# Reshaping a nanobody against a DUF3293 protein

The target was a DUF3293 domain-containing protein from *Pseudoalteromonas*.

Target sequence: MNDIDKNVKSDFIPTSLWHSYKDVYFYPFSPIAHYINGAIISLWNPHADILSRKENKLTEQKNITSLSRLNVPIHYLFGGNHDMSYRELSISVDISLQLAQKISIRFNQRAFYFLDNNRITLYNSDNLEQNCVLDTLFTSRINRMTLPIKNTAQI

Starting nanobody, numbered sequentially along the chain: QVQLVESGGGLVQAGGSLRLSCAASGFTFSPLLTHWYRQAPGKEREWVAAIDPRLGFTHYADSVKGRFTISRDNAKNTVYLQMNSLKPEDTAVYYCNVQAVDEDNNLYTYWGQGTQVTVSA

In silico complex, binder last:
Amino acid sequence: MNDIDKNVKSDFIPTSLWHSYKDVYFYPFSPIAHYINGAIISLWNPHADILSRKENKLTEQKNITSLSRLNVPIHYLFGGNHDMSYRELSISVDISLQLAQKISIRFNQRAFYFLDNNRITLYNSDNLEQNCVLDTLFTSRINRMTLPIKNTAQI
Amino acid sequence: QVQLVESGGGLVQAGGSLRLSCAASGFTFSPLLTHWYRQAPGKEREWVAAIDPRLGFTHYADSVKGRFTISRDNAKNTVYLQMNSLKPEDTAVYYCNVQAVDEDNNLYTYWGQGTQVTVSA
């Protein structure tokens, strides 16, 4: 058997995790028009590791502080599952795909979303060739129901 | 106990200026955004402007761009809305709104009582 494992792209996101990323919903904090272009990037759970409350608040603060030189508006939202029982604080910023990738890598996020006039593309942060245009628009993935008390996005 | 105290409303002639204030106190966790909304009689509440208190970035509704300026004084824990070149269609009750999240990403939304702005022709 040749060194096939050495030729496999080690930066690919496994199918089960990729499927979870494709099944995303959003809870915007501001008018929807602010979110339909640019990047959506999570502030929580770097490396796709579920962290404690304390660890996520520290990570969130570090990530927000690292954006102090960004010269575009930042809008907040949750990204998560359909009923928001799993939800991560996230940002929306209308920036280039290349800058979005750099920020996502700095946040140690395995993936991010990129919006082009309401159309969502899921990108692997470490390999933009692994991507998927999602089958519904951003506005079809918005949940404004009452948030569940418990959040399973942390230990 | 969170408190939002709005002030600065009043009666002004078209072309005039007013400065609204929203003084905030009692937060146990850092706010994410402070907004200004307005509501004219018989109309739905309308978003006007927002500021991120940590980063200072601002955003405006198209109807007020170039005329209104949102700003902050972090030492006073106060957000301002400077309204210039006022028009009769700016007549409304103006509301301060603060959004914050806790450690579990529970969203808390707080509203002030509102301050009346009336712009006469």
């Amino acid at each position: 058997m040749n060194d096939i494992d050495k030729n496999v792209k080690s930066d690919f996101i496994p199918t089960s995790l990729w499927h979870s990323y494709k099944d995303v919903y959003f809870y915007p904090f501001s008018p929807i028009a602010h979110y339909i272009n640019g990047a959506i990037i999570s502030l929580w759970n770097p490396h796709a590791d579920i962290l404690s409350r304390k660890e996520n608040k520290l990570t969130e603060q570090k990530n927000i502080t690292s954006l102090s030189r960004l010269n575009v508006p930042i809008h907040y939202l949750f990204g998560g599952n359909h009923d928001m029982s799993y939800r991560e604080l996230s940002i929306s910023v209308d920036i280039s795909l290349q800058l979005a990738q750099k920020i996502s890598i700095r946040f140690n996020q395995r993936a991010f979303y990129f919006l082009d006039n309401n159309r969502i593309t899921l990108y692997n942060s470490d390999n933009l060739e692994q991507n998927c245009v999602l089958d519904t628009l951003f506005t079809s993935r918005i949940n404004r129901m009452t948030l569940p008390i418990k959040n399973t996005a942390q230990i | 106990q969170v408190q939002l105290v709005e002030s600065g409303g009043g009666l002004v002639q078209a072309g005039g200026s007013l400065r609204l204030s929203c003084a905030a106190s009692g937060f146990t966790f850092s706010p994410l955004l402070t907004h200004w909304y307005r509501q004219a009689p018989g109309k739905e509440r309308e978003w006007v402007a927002a500021i991120d208190p940590r980063l200072g970035f601002t955003h405006y509704a198209d109807s007020v761009k170039g005329r209104f300026t949102i700003s902050r004084d972090n030492a006073k824990n106060t957000v301002y809305l400077q309204m210039n070149s006022l028009k009769p269609e700016d007549t409304a009750v103006y509301y301060c709104n603060v959004q914050a999240v806790d450690e579990d990403n529970n969203l808390y939304t707080y509203w002030g009582q509102g301050t009346q702005v009336t712009v006469s022709a």

All structures and binding outcomes here came from computational predictions, not measurements.

## Design 1: p.Asn105Asp

The p.Asn105Asp substitution probably impaired binding to the target. In the starting nanobody, the first baseline, Asn105 of CDR3 rested against target Trp44 and Phe78 while its backbone hydrogen-bonded to target Arg87. With aspartate, no reliable binding pose emerged. The two side chains are almost the same shape, so the cost may have come from placing a negative charge against aromatic rings.

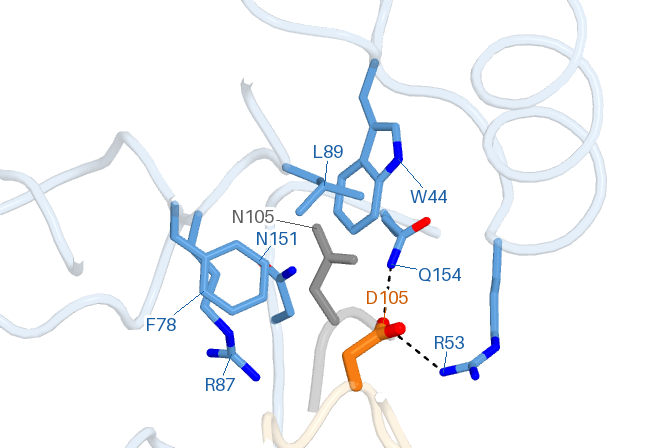
The p.Asn105Asp site near target Trp44, Phe78 and Arg87, with the old side chain gray, the new one orange and target residues blue. These views use one predicted model apiece and draw its polar contacts as dashes; the text counts only contacts that most of the models share.

## Design 2: p.Asp104Phe

In the p.Asp104Phe variant, the predicted interaction was weakened. Asp104 of CDR3 had formed a salt bridge with target Arg53 and hydrogen bonds with target Gln154 and, through its backbone, Asn151. A phenyl ring cannot replace a carboxylate's polar contacts, which may explain why the nanobody could no longer be placed with confidence.

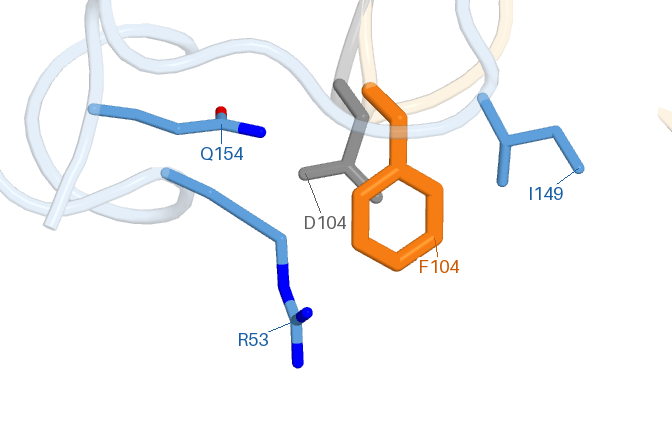
The p.Asp104Phe substitution with target Arg53, Ile149 and Gln154.

## Design 3: p.Asp104Tyr

Relative to the baseline, p.Asp104Tyr made the predicted interaction much weaker. Again there was no dependable pose. Tyrosine can hydrogen-bond, but it is uncharged and its hydroxyl sits at the far end of a bulky ring, probably a poor match for target Arg53 and Gln154.

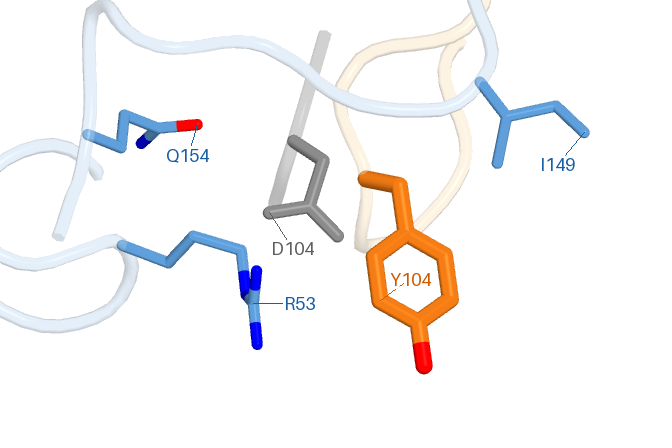
The p.Asp104Tyr substitution with target Arg53, Ile149 and Gln154.

## Design 4: p.Leu33Lys

For p.Leu33Lys, the verdict was a probable improvement. Leu33 of CDR1 had simply leaned on target Tyr76. Lysine kept that contact and added a hydrogen bond to the backbone of target Ile74, while binder Asn105 gained packing against target Arg87. Lysine likely suited the site because its carbon chain can lie along a ring while its amine reaches a backbone carbonyl. This design became the baseline.

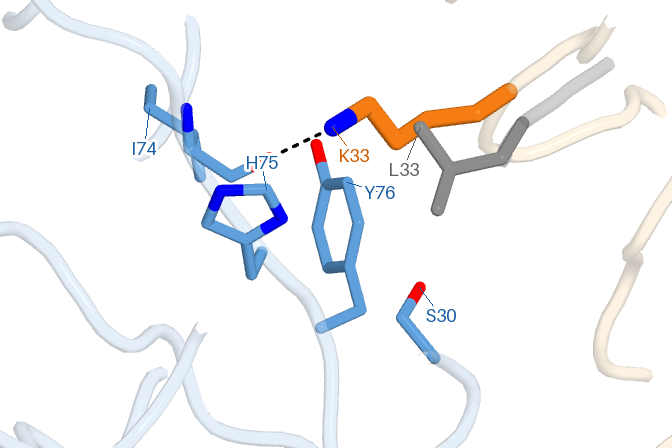
The p.Leu33Lys substitution with target Ile74, His75 and Tyr76.

## Design 5: p.Glu103Asp

In the p.Glu103Asp variant, the modelled interaction was preserved. Glu103 of CDR3 had lain against target Arg53, and the shorter aspartate touched both Arg53 and Lys57. Either acid seemed acceptable beside these basic residues, and the baseline kept glutamate.

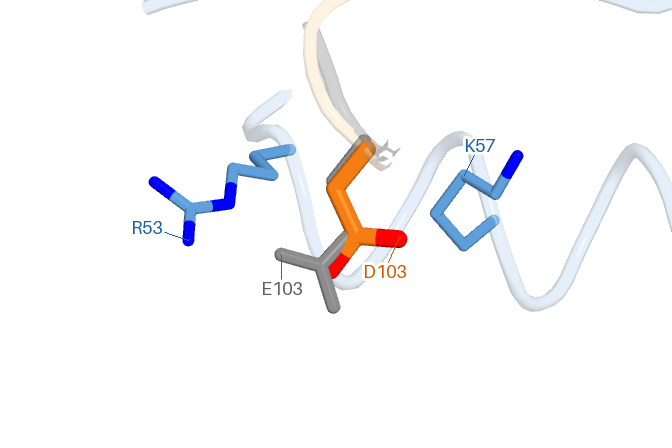
The p.Glu103Asp substitution with target Arg53 and Lys57.

## Design 6: p.Leu32Phe

Compared with the baseline, p.Leu32Phe weakened predicted binding. Leu32 of CDR1 had nestled against target Phe29, Tyr76 and Leu89. Phenylalanine made no consistent contact with the target, and neighboring binder Lys33 lost its packing on target Tyr76. The rigid ring was probably too large for this hydrophobic patch, so leucine stayed.

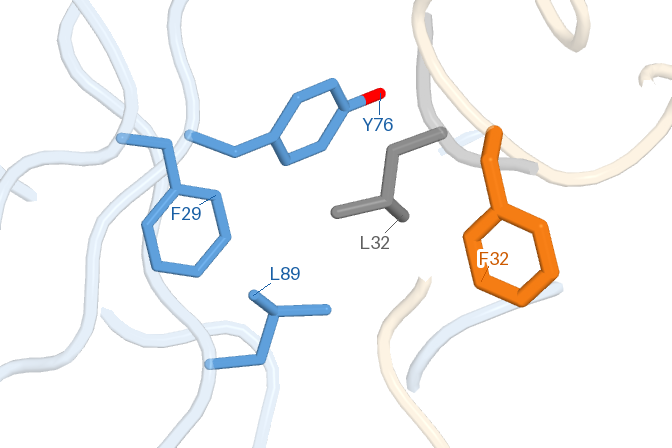
The p.Leu32Phe substitution with target Phe29, Tyr76 and Leu89.

## Design 7: p.Asn105Ser

The p.Asn105Ser substitution was probably a wash. Serine stayed against target Trp44 and Phe78 and kept the backbone hydrogen bond to Arg87, but traded asparagine's side-chain bond to the Arg87 backbone for bonds to target Asn151 and Gln154. Binder Asp104 lost its own bonds to those two residues, and binder Glu103 left target Arg53, while binder Arg54 gained a hydrogen bond to target Tyr76. Gains and losses apparently balanced, and the baseline was unchanged.

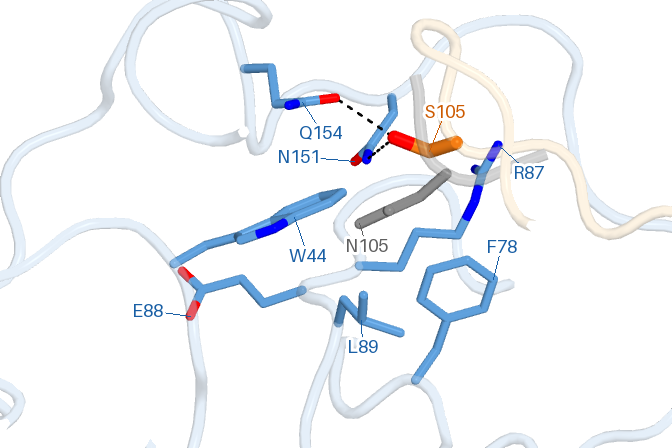
The p.Asn105Ser substitution with target Trp44, Phe78, Arg87, Asn151 and Gln154.

## Design 8: p.His59Trp/p.Asp104Tyr/p.Asn105His

In the p.His59Trp/p.Asp104Tyr/p.Asn105His variant, the predicted interaction was severely weakened. His59 of CDR2 had sat against target Pro73 and His75, while binder Asp104 and Asn105 had both hydrogen-bonded to target Arg87. With all three enlarged, no credible pose remained. Tyr104 had been damaging alone and may have sufficed here, so little could be concluded about the other two.

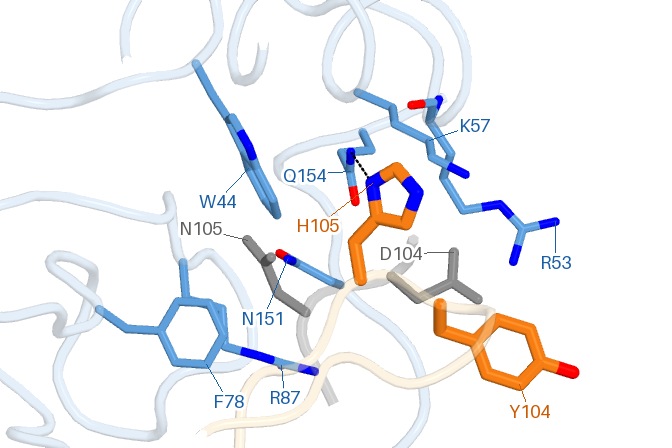
The p.Asp104Tyr and p.Asn105His substitutions with target Trp44, Arg53, Phe78 and Arg87.

## Design 9: p.Asn106Asp

Against the baseline, p.Asn106Asp made the computed interaction weaker. This CDR3 residue's hydrogen bond to target Arg87 became a salt bridge, but binder Glu103 lost contact with target Arg53, and binder Asp104 lost its bonds to target Asn151 and Gln154. Those losses had also occurred in design 7 without a net penalty, so they were not a full explanation. Another acid may have strained an already negative loop. Asparagine was kept.

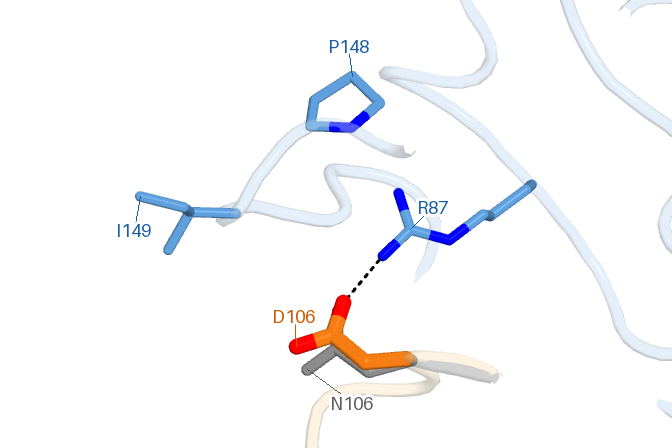
The p.Asn106Asp substitution with target Arg87, Pro148 and Ile149.

## Design 10: p.Leu55Pro/p.Phe57Asn/p.Asp104Gly

Together, p.Leu55Pro/p.Phe57Asn/p.Asp104Gly probably caused a large impairment. In CDR2, Leu55 had covered target Ile64 and Ser68, and Phe57 had covered target Ser68, Leu70 and Ile74. The variant had no convincing pose. Proline restricts the backbone, asparagine gives up hydrophobic surface, and glycine removes the acid that paired with target Arg53. Any of these could have contributed.

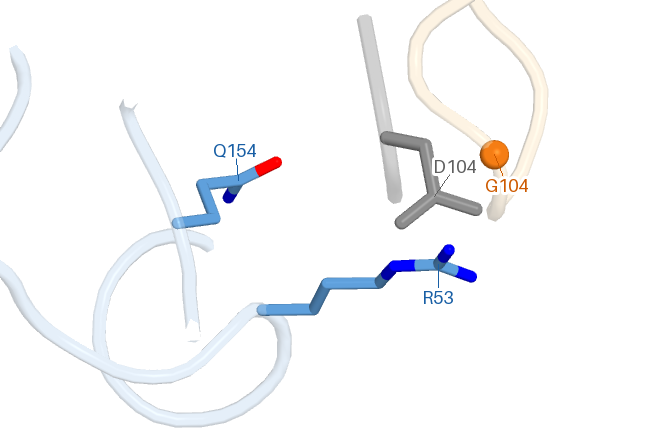
The p.Asp104Gly substitution with target Arg53 and Gln154.

## Design 11: p.Phe57Met

With p.Phe57Met, the predicted interaction held roughly steady. The flexible methionine settled against target Asn71 and Val72 instead of Ser68, Leu70 and Ile74. This stretch of the target seemed to accept more than one hydrophobic shape, but the baseline retained phenylalanine.

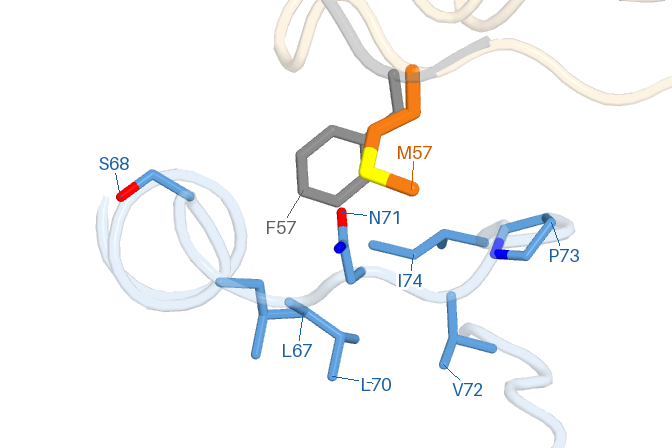
The p.Phe57Met substitution with target Ser68, Leu70, Asn71, Val72 and Ile74.

## Design 12: p.Leu32Ile/p.Ala100Ser/p.Glu103Asp

Relative to the baseline, p.Leu32Ile/p.Ala100Ser/p.Glu103Asp made the predicted interaction stronger. Binder Ile32 kept target Phe29 and Tyr76 but gave up Leu89. Position 100 in CDR3 had no stable target contact before or after. Binder Asp103 touched target Lys57 and formed a salt bridge with Arg53, while binder Leu107 lost contact with target Tyr27.

The salt bridge was a tempting explanation, but p.Glu103Asp alone had been neutral, and no single substitution could be credited. All three entered the baseline.

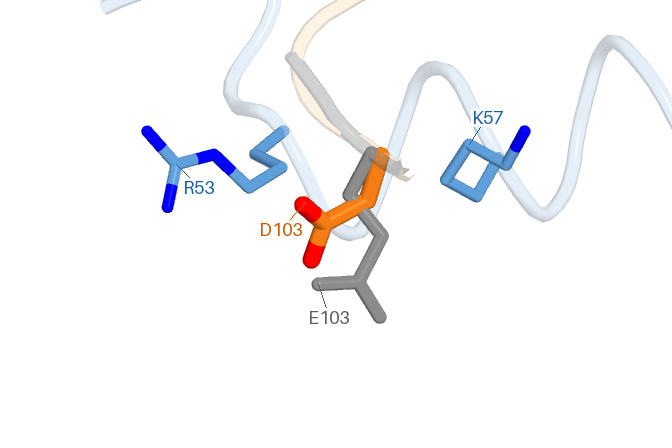
The p.Glu103Asp substitution with target Arg53 and Lys57.

## Design 13: p.Arg54Ile

The p.Arg54Ile substitution probably made little difference. Arg54 of CDR2 had only grazed target Gln61, and isoleucine only grazed target Ile64. Such slight contact may explain why a drastic change in chemistry was tolerated. Arginine stayed.

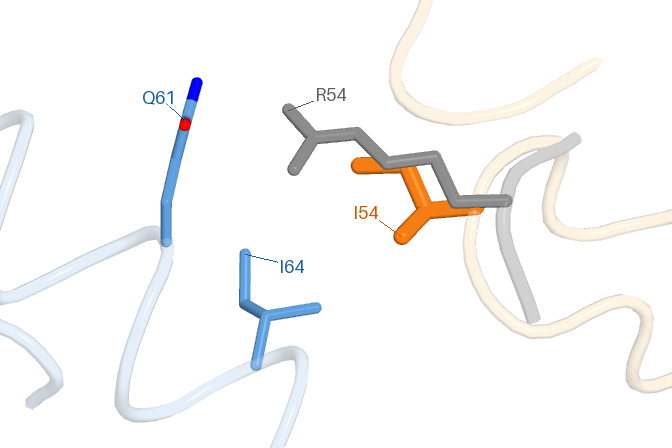
The p.Arg54Ile substitution with target Gln61 and Ile64.

## Design 14: p.Asn105Met

In the p.Asn105Met variant, the modelled interaction was greatly weakened. Methionine kept the packing on target Trp44, Phe78 and Arg87 and even reached Leu89, but lost the side-chain hydrogen bond to the Arg87 backbone. Binder Asp103 gained a backbone bond to target Gln154 but lost its Arg53 salt bridge and Lys57 contact, and binder Asp104 lost its bond to target Asn151.

Since serine had been tolerated and aspartate had not, the site appeared to prefer a small, neutral, polar residue. Asn105 remained.

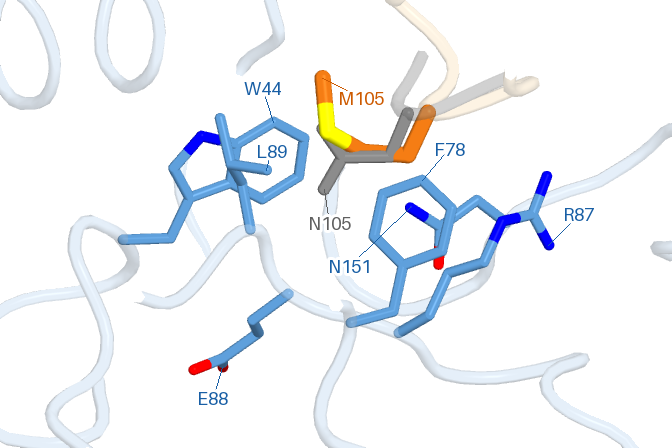
The p.Asn105Met substitution with target Trp44, Phe78, Arg87 and Leu89.

## Design 15: p.Pro53Ala

Compared with the baseline, p.Pro53Ala strengthened predicted binding. Neither residue at this CDR2 position made lasting contact with the target, and binder Asp103 lost its salt bridge to target Arg53, so the contacts did not explain the gain. Removing proline may have let the loop settle more comfortably. The substitution was kept.

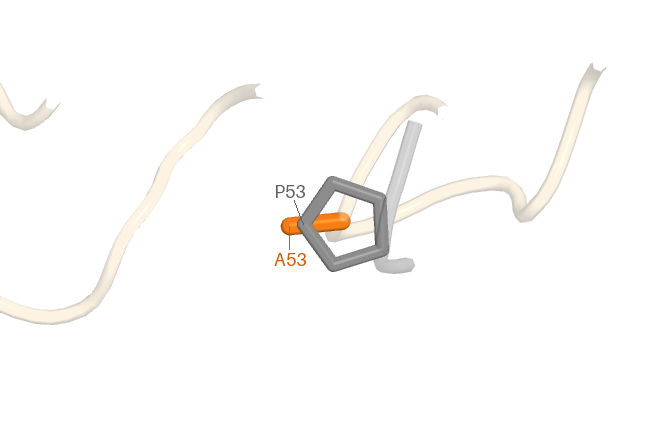
The p.Pro53Ala substitution, with no target residue close enough to be drawn.

## The best design and what the target wants

Design 15 was the best overall, carrying p.Leu32Ile/p.Leu33Lys/p.Pro53Ala/p.Ala100Ser/p.Glu103Asp. Its interface was modelled confidently, and its predicted binding was far better than the starting nanobody's.

Final sequence: QVQLVESGGGLVQAGGSLRLSCAASGFTFSPIKTHWYRQAPGKEREWVAAIDARLGFTHYADSVKGRFTISRDNAKNTVYLQMNSLKPEDTAVYYCNVQSVDDDNNLYTYWGQGTQVTVSA

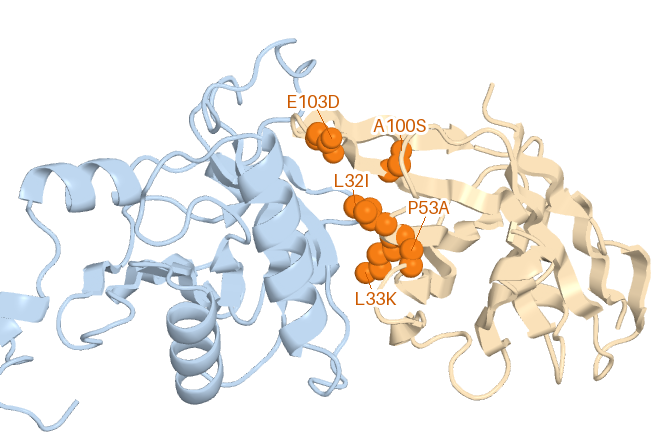
The final complex, with the target pale blue, the nanobody pale orange and side chains that differ from the start as orange spheres.

Around target Phe29 and Tyr76, the predictions favored a branched aliphatic residue at binder position 32 and lysine at 33, which also reached the target Ile74 backbone. Binder Asp52 hydrogen-bonded to target Tyr76 and Gln99 to the target Phe29 backbone, while binder Val101 and Leu107 covered target Phe29 and Phe78, though these four were never varied.

In CDR2, the predictions favored alanine over proline at 53, accepted phenylalanine or methionine at 57, and tolerated isoleucine at 54, although Arg54 finally paired with target Glu60. Binder Leu55, His59 and framework Trp47 supplied further packing.

The CDR3 tip looked most demanding. The predictions favored an acid at 103 beside target Arg53 and Lys57, aspartate at 104 by Asn151 and Gln154, asparagine or serine at 105 against Trp44 and Phe78, and asparagine at 106 facing Arg87. They argued against phenylalanine at 32, aromatic rings at 104, methionine at 105, and added negative charge at 105 or 106, even where it offered a salt bridge.